The target is UPF0102 protein KLP28_01070 from Nocardioidaceae.

Target sequence: MDTPTDTPTDTPTGAPAGRRRSALVHSTSSAPLGRLPDRAAHLSLGEMGERFARRHLVAQGLVPLDRNWRCELGELDLVVLDGSVVVAVEVKTRRDVNHGHPVEAVGEEKLARLHRLAWRWQQDHGVRATGVRVDVVGVVWPRRGRPQLTHLRGVA

Starting minibinder sequence: PAVSERVTVNPDGDVEILSFEADDDDDDLESSIEEALSAQESVARALRGFSHSVEVEITIYDL

Predicted structure:
Amino acid sequence: MDTPTDTPTDTPTGAPAGRRRSALVHSTSSAPLGRLPDRAAHLSLGEMGERFARRHLVAQGLVPLDRNWRCELGELDLVVLDGSVVVAVEVKTRRDVNHGHPVEAVGEEKLARLHRLAWRWQQDHGVRATGVRVDVVGVVWPRRGRPQLTHLRGVA
Amino acid sequence: PAVSERVTVNPDGDVEILSFEADDDDDDLESSIEEALSAQESVARALRGFSHSVEVEITIYDL
Repeated sequence: MDTPTDTPTDTPTGAPAGRRRSALVHSTSSAPLGRLPDRAAHLSLGEMGERFARRHLVAQGLVPLDRNWRCELGELDLVVLDGSVVVAVEVKTRRDVNHGHPVEAVGEEKLARLHRLAWRWQQDHGVRATGVRVDVVGVVWPRRGRPQLTHLRGVA
Repeated sequence: PAVSERVTVNPDGDVEILSFEADDDDDDLESSIEEALSAQESVARALRGFSHSVEVEITIYDL
């Protein structure tokens, strides 16, 4: 089971004030920030947003099934199970909202394509489901300050 | 989280608040509420004219 919890700079350690549950990051042997190897250890903003979204959805009781899945028709950022429904989750991440909230970037044509991809994913993987749907998660993650997450359920 | 809000955004642009929870211990609570309300407005704008109601969750995390 691969749990690459890479928490870059300014990441709160588990159990900050106002939280009841400690999140233990078990695969990270170094908690201090500020020392980075010369490899591609940094995550892009998009990758950080996707990991944050996945963690949030798991805390809400959704079960992750796949991520970064590709086929000839396109790709899905994240696939989760919500009860008996397979959910394709499109994740959009920005540092701020100066040029619009990240959820504003998702149009009907893309949502329809994502819905077709969710069906294709379900068929290819043989997961028993009563249906598929598409959710959108917008993440606003400033360089300093608290992240904001917005989850749109069933936009397609 | 500092704020956890759930709403339904209807096709006519109406927003129905289903729940709103805020952490009274957050030193920046007023700012967090403003962020949540601003995000709510952005979502309503993005979903204007949508063919069905959408349930939306907005979460402002603690530092």

All structures and binding effects described here are computed predictions, not experimental measurements.

## Candidate 1: V54I

True or false: V54I, in the binder's third strand, would favor binding over the starting design.

Result: False; it is predicted to disfavor binding. Isoleucine rests against target L152 and V155 just as valine does. The contacts do not explain the loss, though the extra carbon may crowd a snug site.

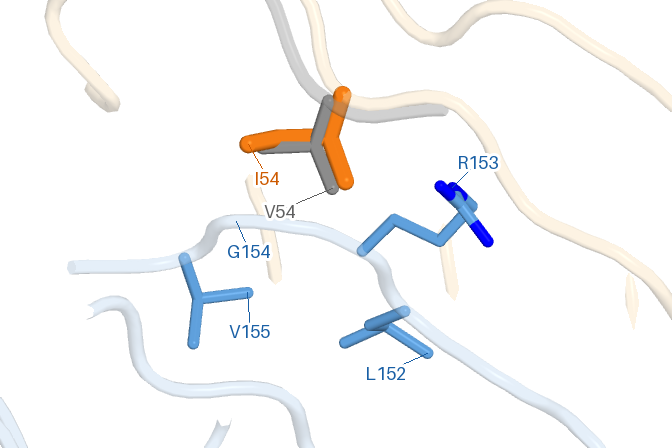
Binder change V54I near target L152 and V155, with the old side chain gray, the new one orange and target residues blue. These views use one predicted model apiece and draw its polar contacts as dashes; only those that persist from model to model count as bonds in the text.

## Candidate 2: F50W and V56P

Will F50W in a loop and V56P in the third strand let the binder engage the target more strongly?

Result: No, predicted engagement is far weaker. Binder F50 originally meets target L111 and V155, and binder V56 meets target L152, but the changed binder cannot be placed reliably. Tryptophan may be too bulky, or proline may disrupt the strand; either could be responsible.

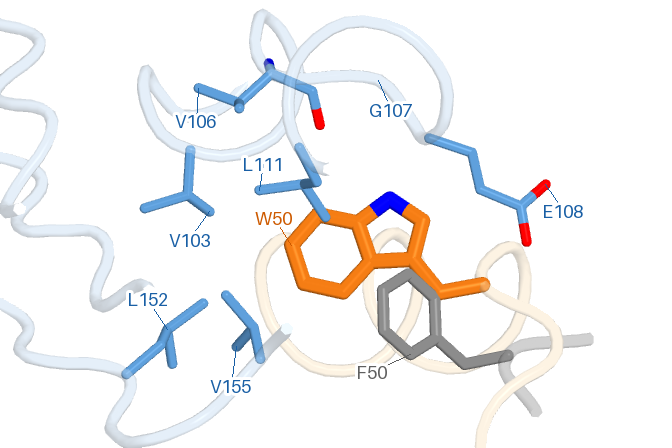
Binder change F50W with target E108, L111 and V155.

## Candidate 3: S32W

Does S32W, in the binder's helix, damage the interface?

Result: Yes, binding is expected to suffer. Serine hydrogen-bonds to target R146, whereas tryptophan only leans against it. Binder D28 and L63 also lose their hold on that arginine. Despite new contacts elsewhere, the large ring seems a poor substitute for these interactions.

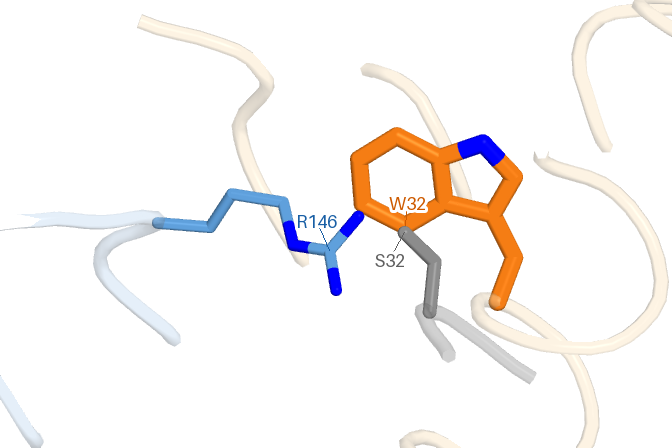
Binder change S32W beside target R146.

## Candidate 4: V56Q

How would V56Q change the binder's engagement with the target?

Result: It greatly weakens predicted engagement. Glutamine keeps valine's contact with target L152 and adds T150, but plausibly places a polar amide where a nonpolar group fits better. Target R146 also exchanges binder partners, losing D28 and S32 while gaining L29 and D62.

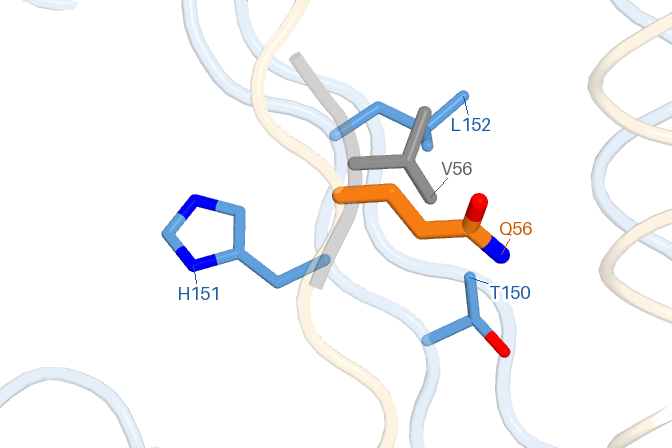
Binder change V56Q with target T150 and L152.

## Candidate 5: D28E and A39L

Are D28E in a binder loop and A39L in the helix worth making?

Result: Probably not; predicted binding falls sharply. Glutamate preserves the salt bridge to target R146. Alanine only grazes target H101, Q148 and T150, while leucine presses against Q148. Crowding is possible, but neither change can be singled out.

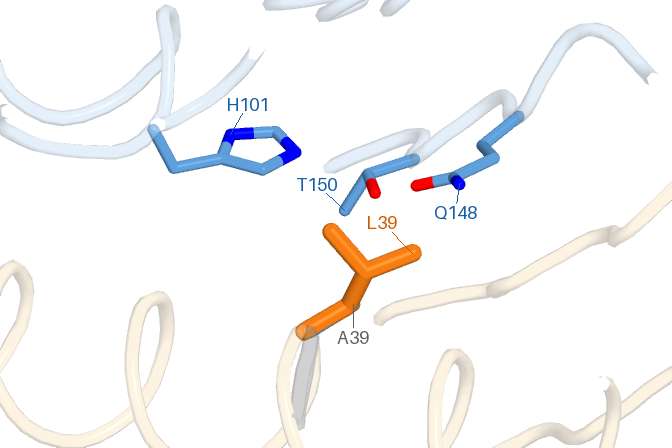
Binder change A39L with target H101, Q148 and T150.

## Candidate 6: H52R and L63P

True or false: the binder loop changes H52R and L63P would together favor binding.

Result: True, according to the prediction. Arginine gives up histidine's hydrogen bond to the backbone of target G154 and only skims that loop. Proline keeps leucine's contact with target R146 but loses G145. Elsewhere, binder E35, F50 and T59 gain contacts with target R146, E108 and H56, respectively. The pair may help the binder settle, though this candidate cannot divide the credit. Both changes carry forward as the working design.

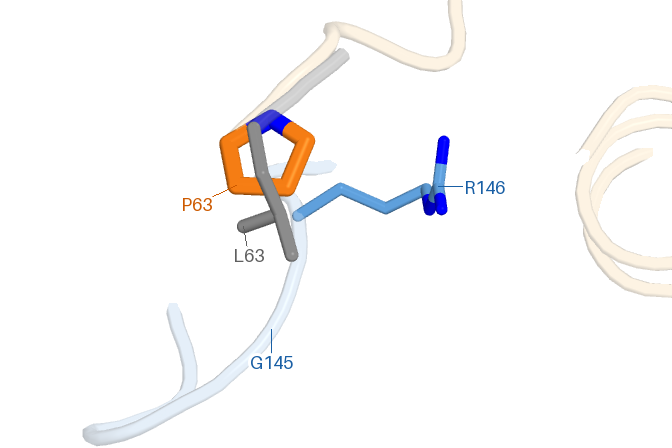
Binder change L63P with target G145 and R146.

## Candidate 7: E57T

Will E57T, in the third strand, let the binder engage more strongly than the working design?

Result: No, less strongly in the model. The backbone pairing with target H151 survives, but glutamate's hydrogen bond to target H56 disappears, probably because threonine is too short. Binder D26 also loses its salt bridge to target R146.

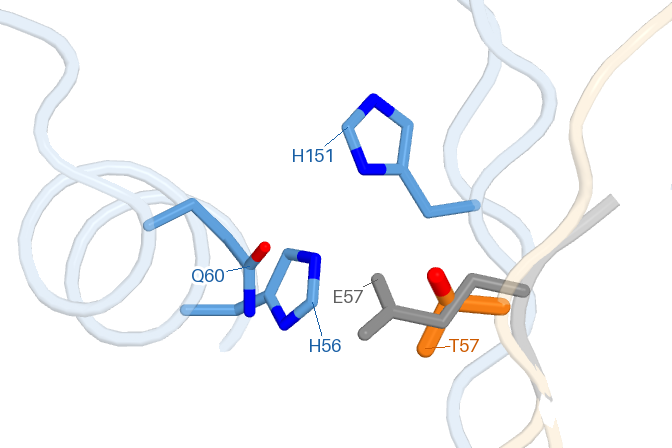
Binder change E57T with target H56, Q60 and H151.

## Candidate 8: Y61W

Does Y61W, in the binder's terminal loop, harm the interface?

Result: Yes, predicted binding suffers greatly. Like tyrosine, tryptophan lies against target F52 and P147 and keeps the backbone hydrogen bond to P147. However, it loses target H56, as do binder E57 and T59. The larger ring may disturb the arrangement around that histidine.

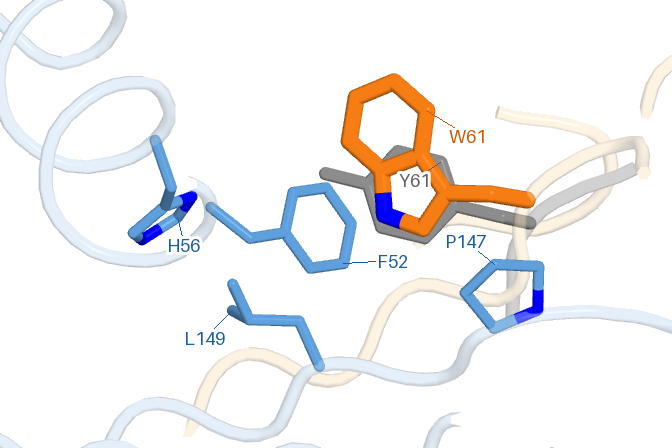
Binder change Y61W with target F52, H56 and P147.

## Candidate 9: P63L

How would P63L, restoring the binder's original last residue, change engagement?

Result: It weakens computed engagement. Leucine reaches target G145 and P147 as well as proline's partner R146, but binder T59 loses target H56. This reversal shows that proline contributes to the working design, perhaps by stiffening the chain end.

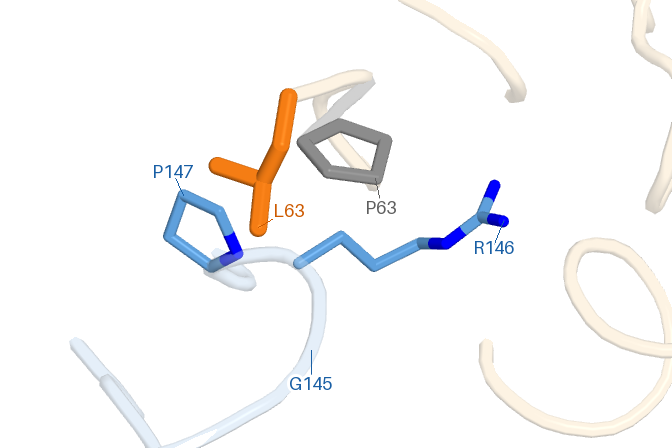
Binder change P63L with target G145, R146 and P147.

## Candidate 10: F50L

Is the binder loop change F50L worth making?

Result: Probably not; a large drop in binding is predicted. Phenylalanine spans target E108, L111 and V155, whereas leucine makes no lasting target contact. Being hydrophobic is apparently insufficient without the ring's reach and breadth.

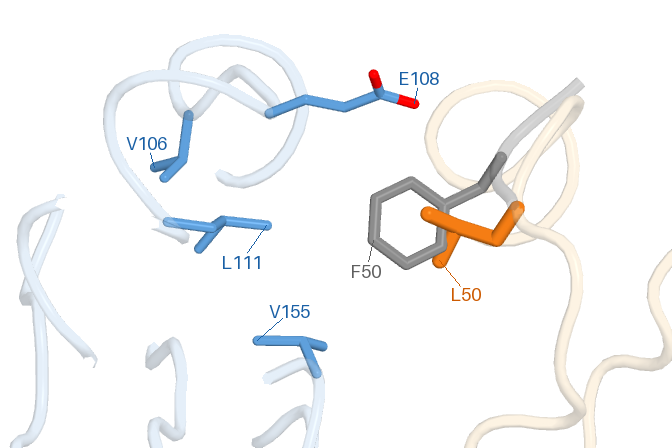
Binder change F50L with target E108, L111 and V155.

## Candidate 11: Y61F

True or false: relative to the working design, Y61F would favor binding.

Result: False; predicted binding is about the same. Phenylalanine loses the hydrogen bond to target H56, but retains F52 and P147 and adds L149. Unlike tryptophan, it lets binder E57 keep its bond to target H56. The ring appears to matter more than the hydroxyl. The working design keeps tyrosine.

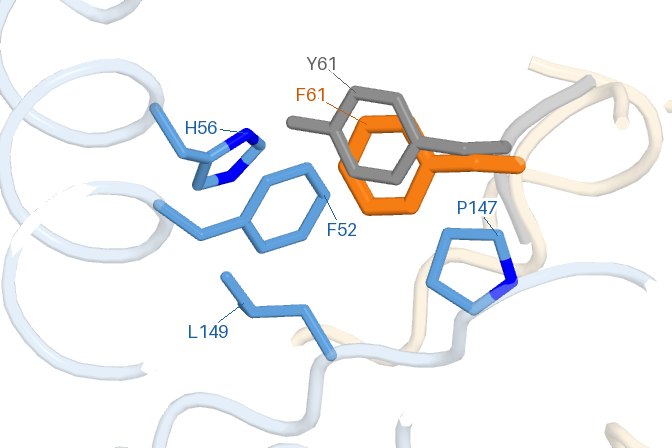
Binder change Y61F with target F52, H56, P147 and L149.

## Candidate 12: D62P

Will D62P, in the terminal loop, let the binder engage more strongly?

Result: Yes, more strongly in the model. Aspartate and proline both merely brush target R146 and P147, but neighboring binder P63 now reaches target G145. Proline restricts the backbone and may hold the tail in a useful shape. D62P joins the working design.

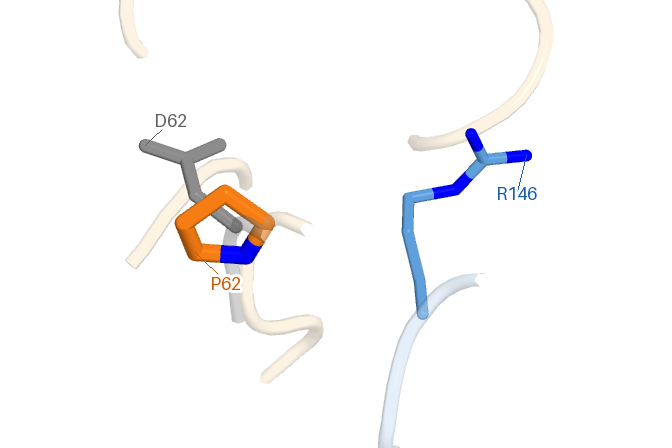
Binder change D62P beside target R146.

## Candidate 13: P1I and Y61M

Do P1I and Y61M, at opposite ends of the binder, damage the interface?

Result: Yes, binding is predicted to suffer. Neither residue at binder position 1 holds the target. Methionine keeps target F52 and P147 but loses the hydrogen bond to H56. Binder E57 and T59 also release target H56, and binder P63 leaves target G145. These losses suggest Y61M is responsible, without isolating it.

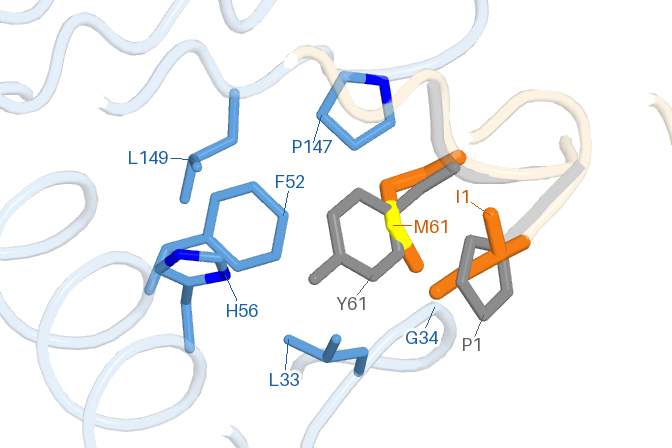
Binder changes Y61M and P1I, with target residues including F52, H56 and P147.

## Candidate 14: A22V and S42A

How would A22V in the second strand and S42A in the helix change the binder's engagement?

Result: They greatly weaken modelled engagement. Binder position 22 has no stable target contact before or after, and position 42 touches target H101 either way. The contacts leave the drop unexplained, and its source could be either change.

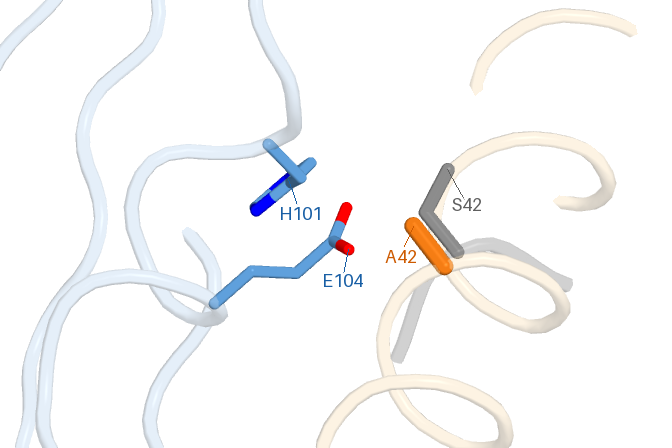
Binder change S42A with target H101 and E104.

## Candidate 15: F20R and Y61M

Is it worth pairing F20R, in the binder's second strand, with Y61M?

Result: Probably not; binding is predicted to fall. Neither phenylalanine nor arginine at binder position 20 contacts the target consistently. The losses at target H56 and G145 recur, again pointing toward methionine.

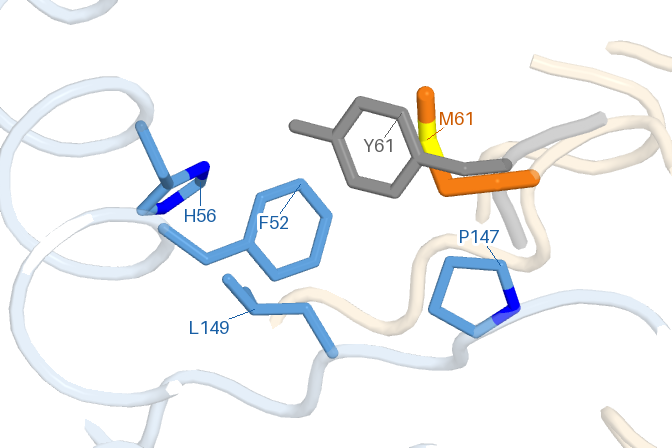
Binder change Y61M with target F52, H56 and P147.

## Candidate 16: Y61M

True or false: Y61M alone would favor binding.

Result: False; it is expected to disfavor binding. The same contacts with target H56 and G145 vanish, so methionine is sufficient to cause those losses. Since phenylalanine is tolerated, the missing feature is probably a rigid ring of the right size.

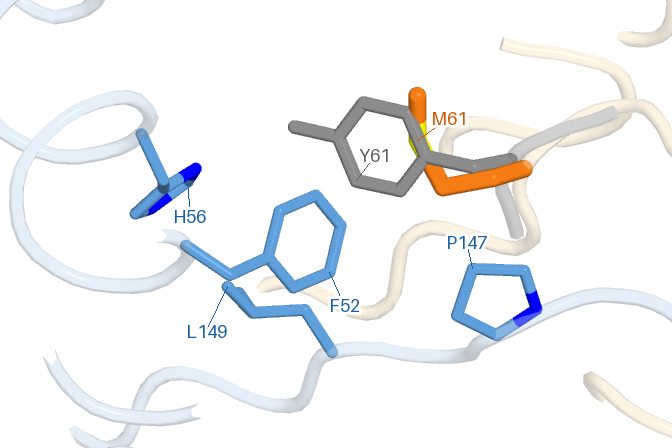
Binder change Y61M with target F52, H56, P147 and L149.

## Candidate 17: E55Q

Will E55Q, in the third strand, let the binder engage more strongly?

Result: No, about as strongly in the prediction. Both residues hydrogen-bond to target R153 backbone to backbone, which likely explains why removing the charge matters little. The working design keeps glutamate.

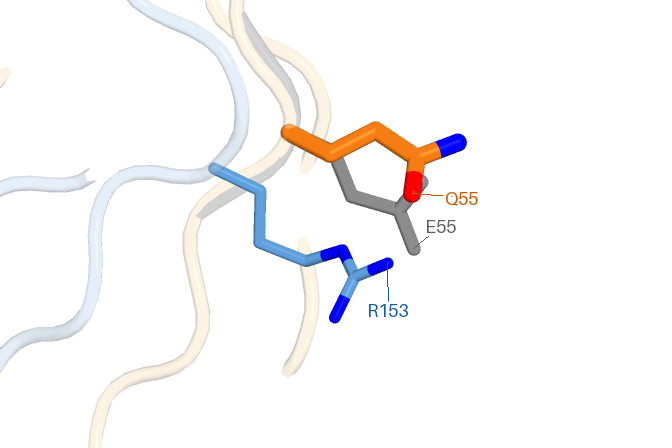
Binder change E55Q beside target R153, with the old binder overlaid on the new pose.

## What the predictions favor

The best design is candidate 12, carrying H52R, D62P and L63P. It is predicted to bind far better than the start, with a confidently modelled interface.

Final sequence: PAVSERVTVNPDGDVEILSFEADDDDDDLESSIEEALSAQESVARALRGFSRSVEVEITIYPP

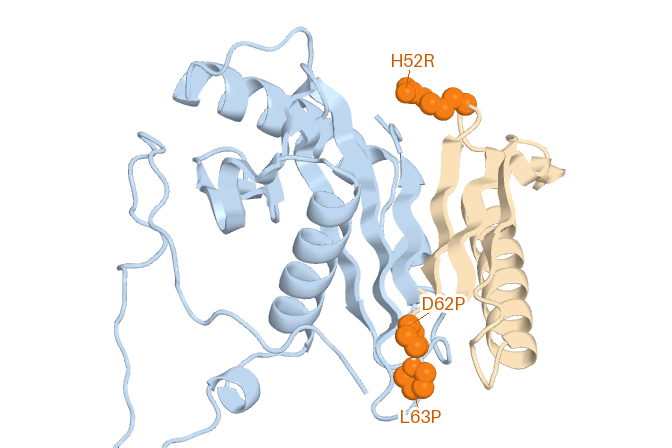
The final complex, with the target pale blue, the binder pale orange and side chains differing from the start as orange spheres.

The predictions favor a binder strand whose positions 55, 57 and 59 pair with the backbone of target R153, H151 and L149. Compact, nonpolar valines at binder positions 54 and 56 suit target L152, and binder F50 covers target L111 and V155. In the final model, binder R52 hydrogen-bonds to the backbone of target G154.

Target H56 favors a long polar partner such as binder E57, while binder position 61 suits tyrosine or phenylalanine against target F52 and P147. Target R146 is served by acidic D28 and small, polar S32 on the binder, with prolines favored at binder positions 62 and 63.

The binder changes to avoid are added bulk at 32 or 54, glutamine at 56, leucine at 50, threonine at 57, and tryptophan or methionine at 61. Here, fit and backbone shape appear to matter more than simply touching more of the target.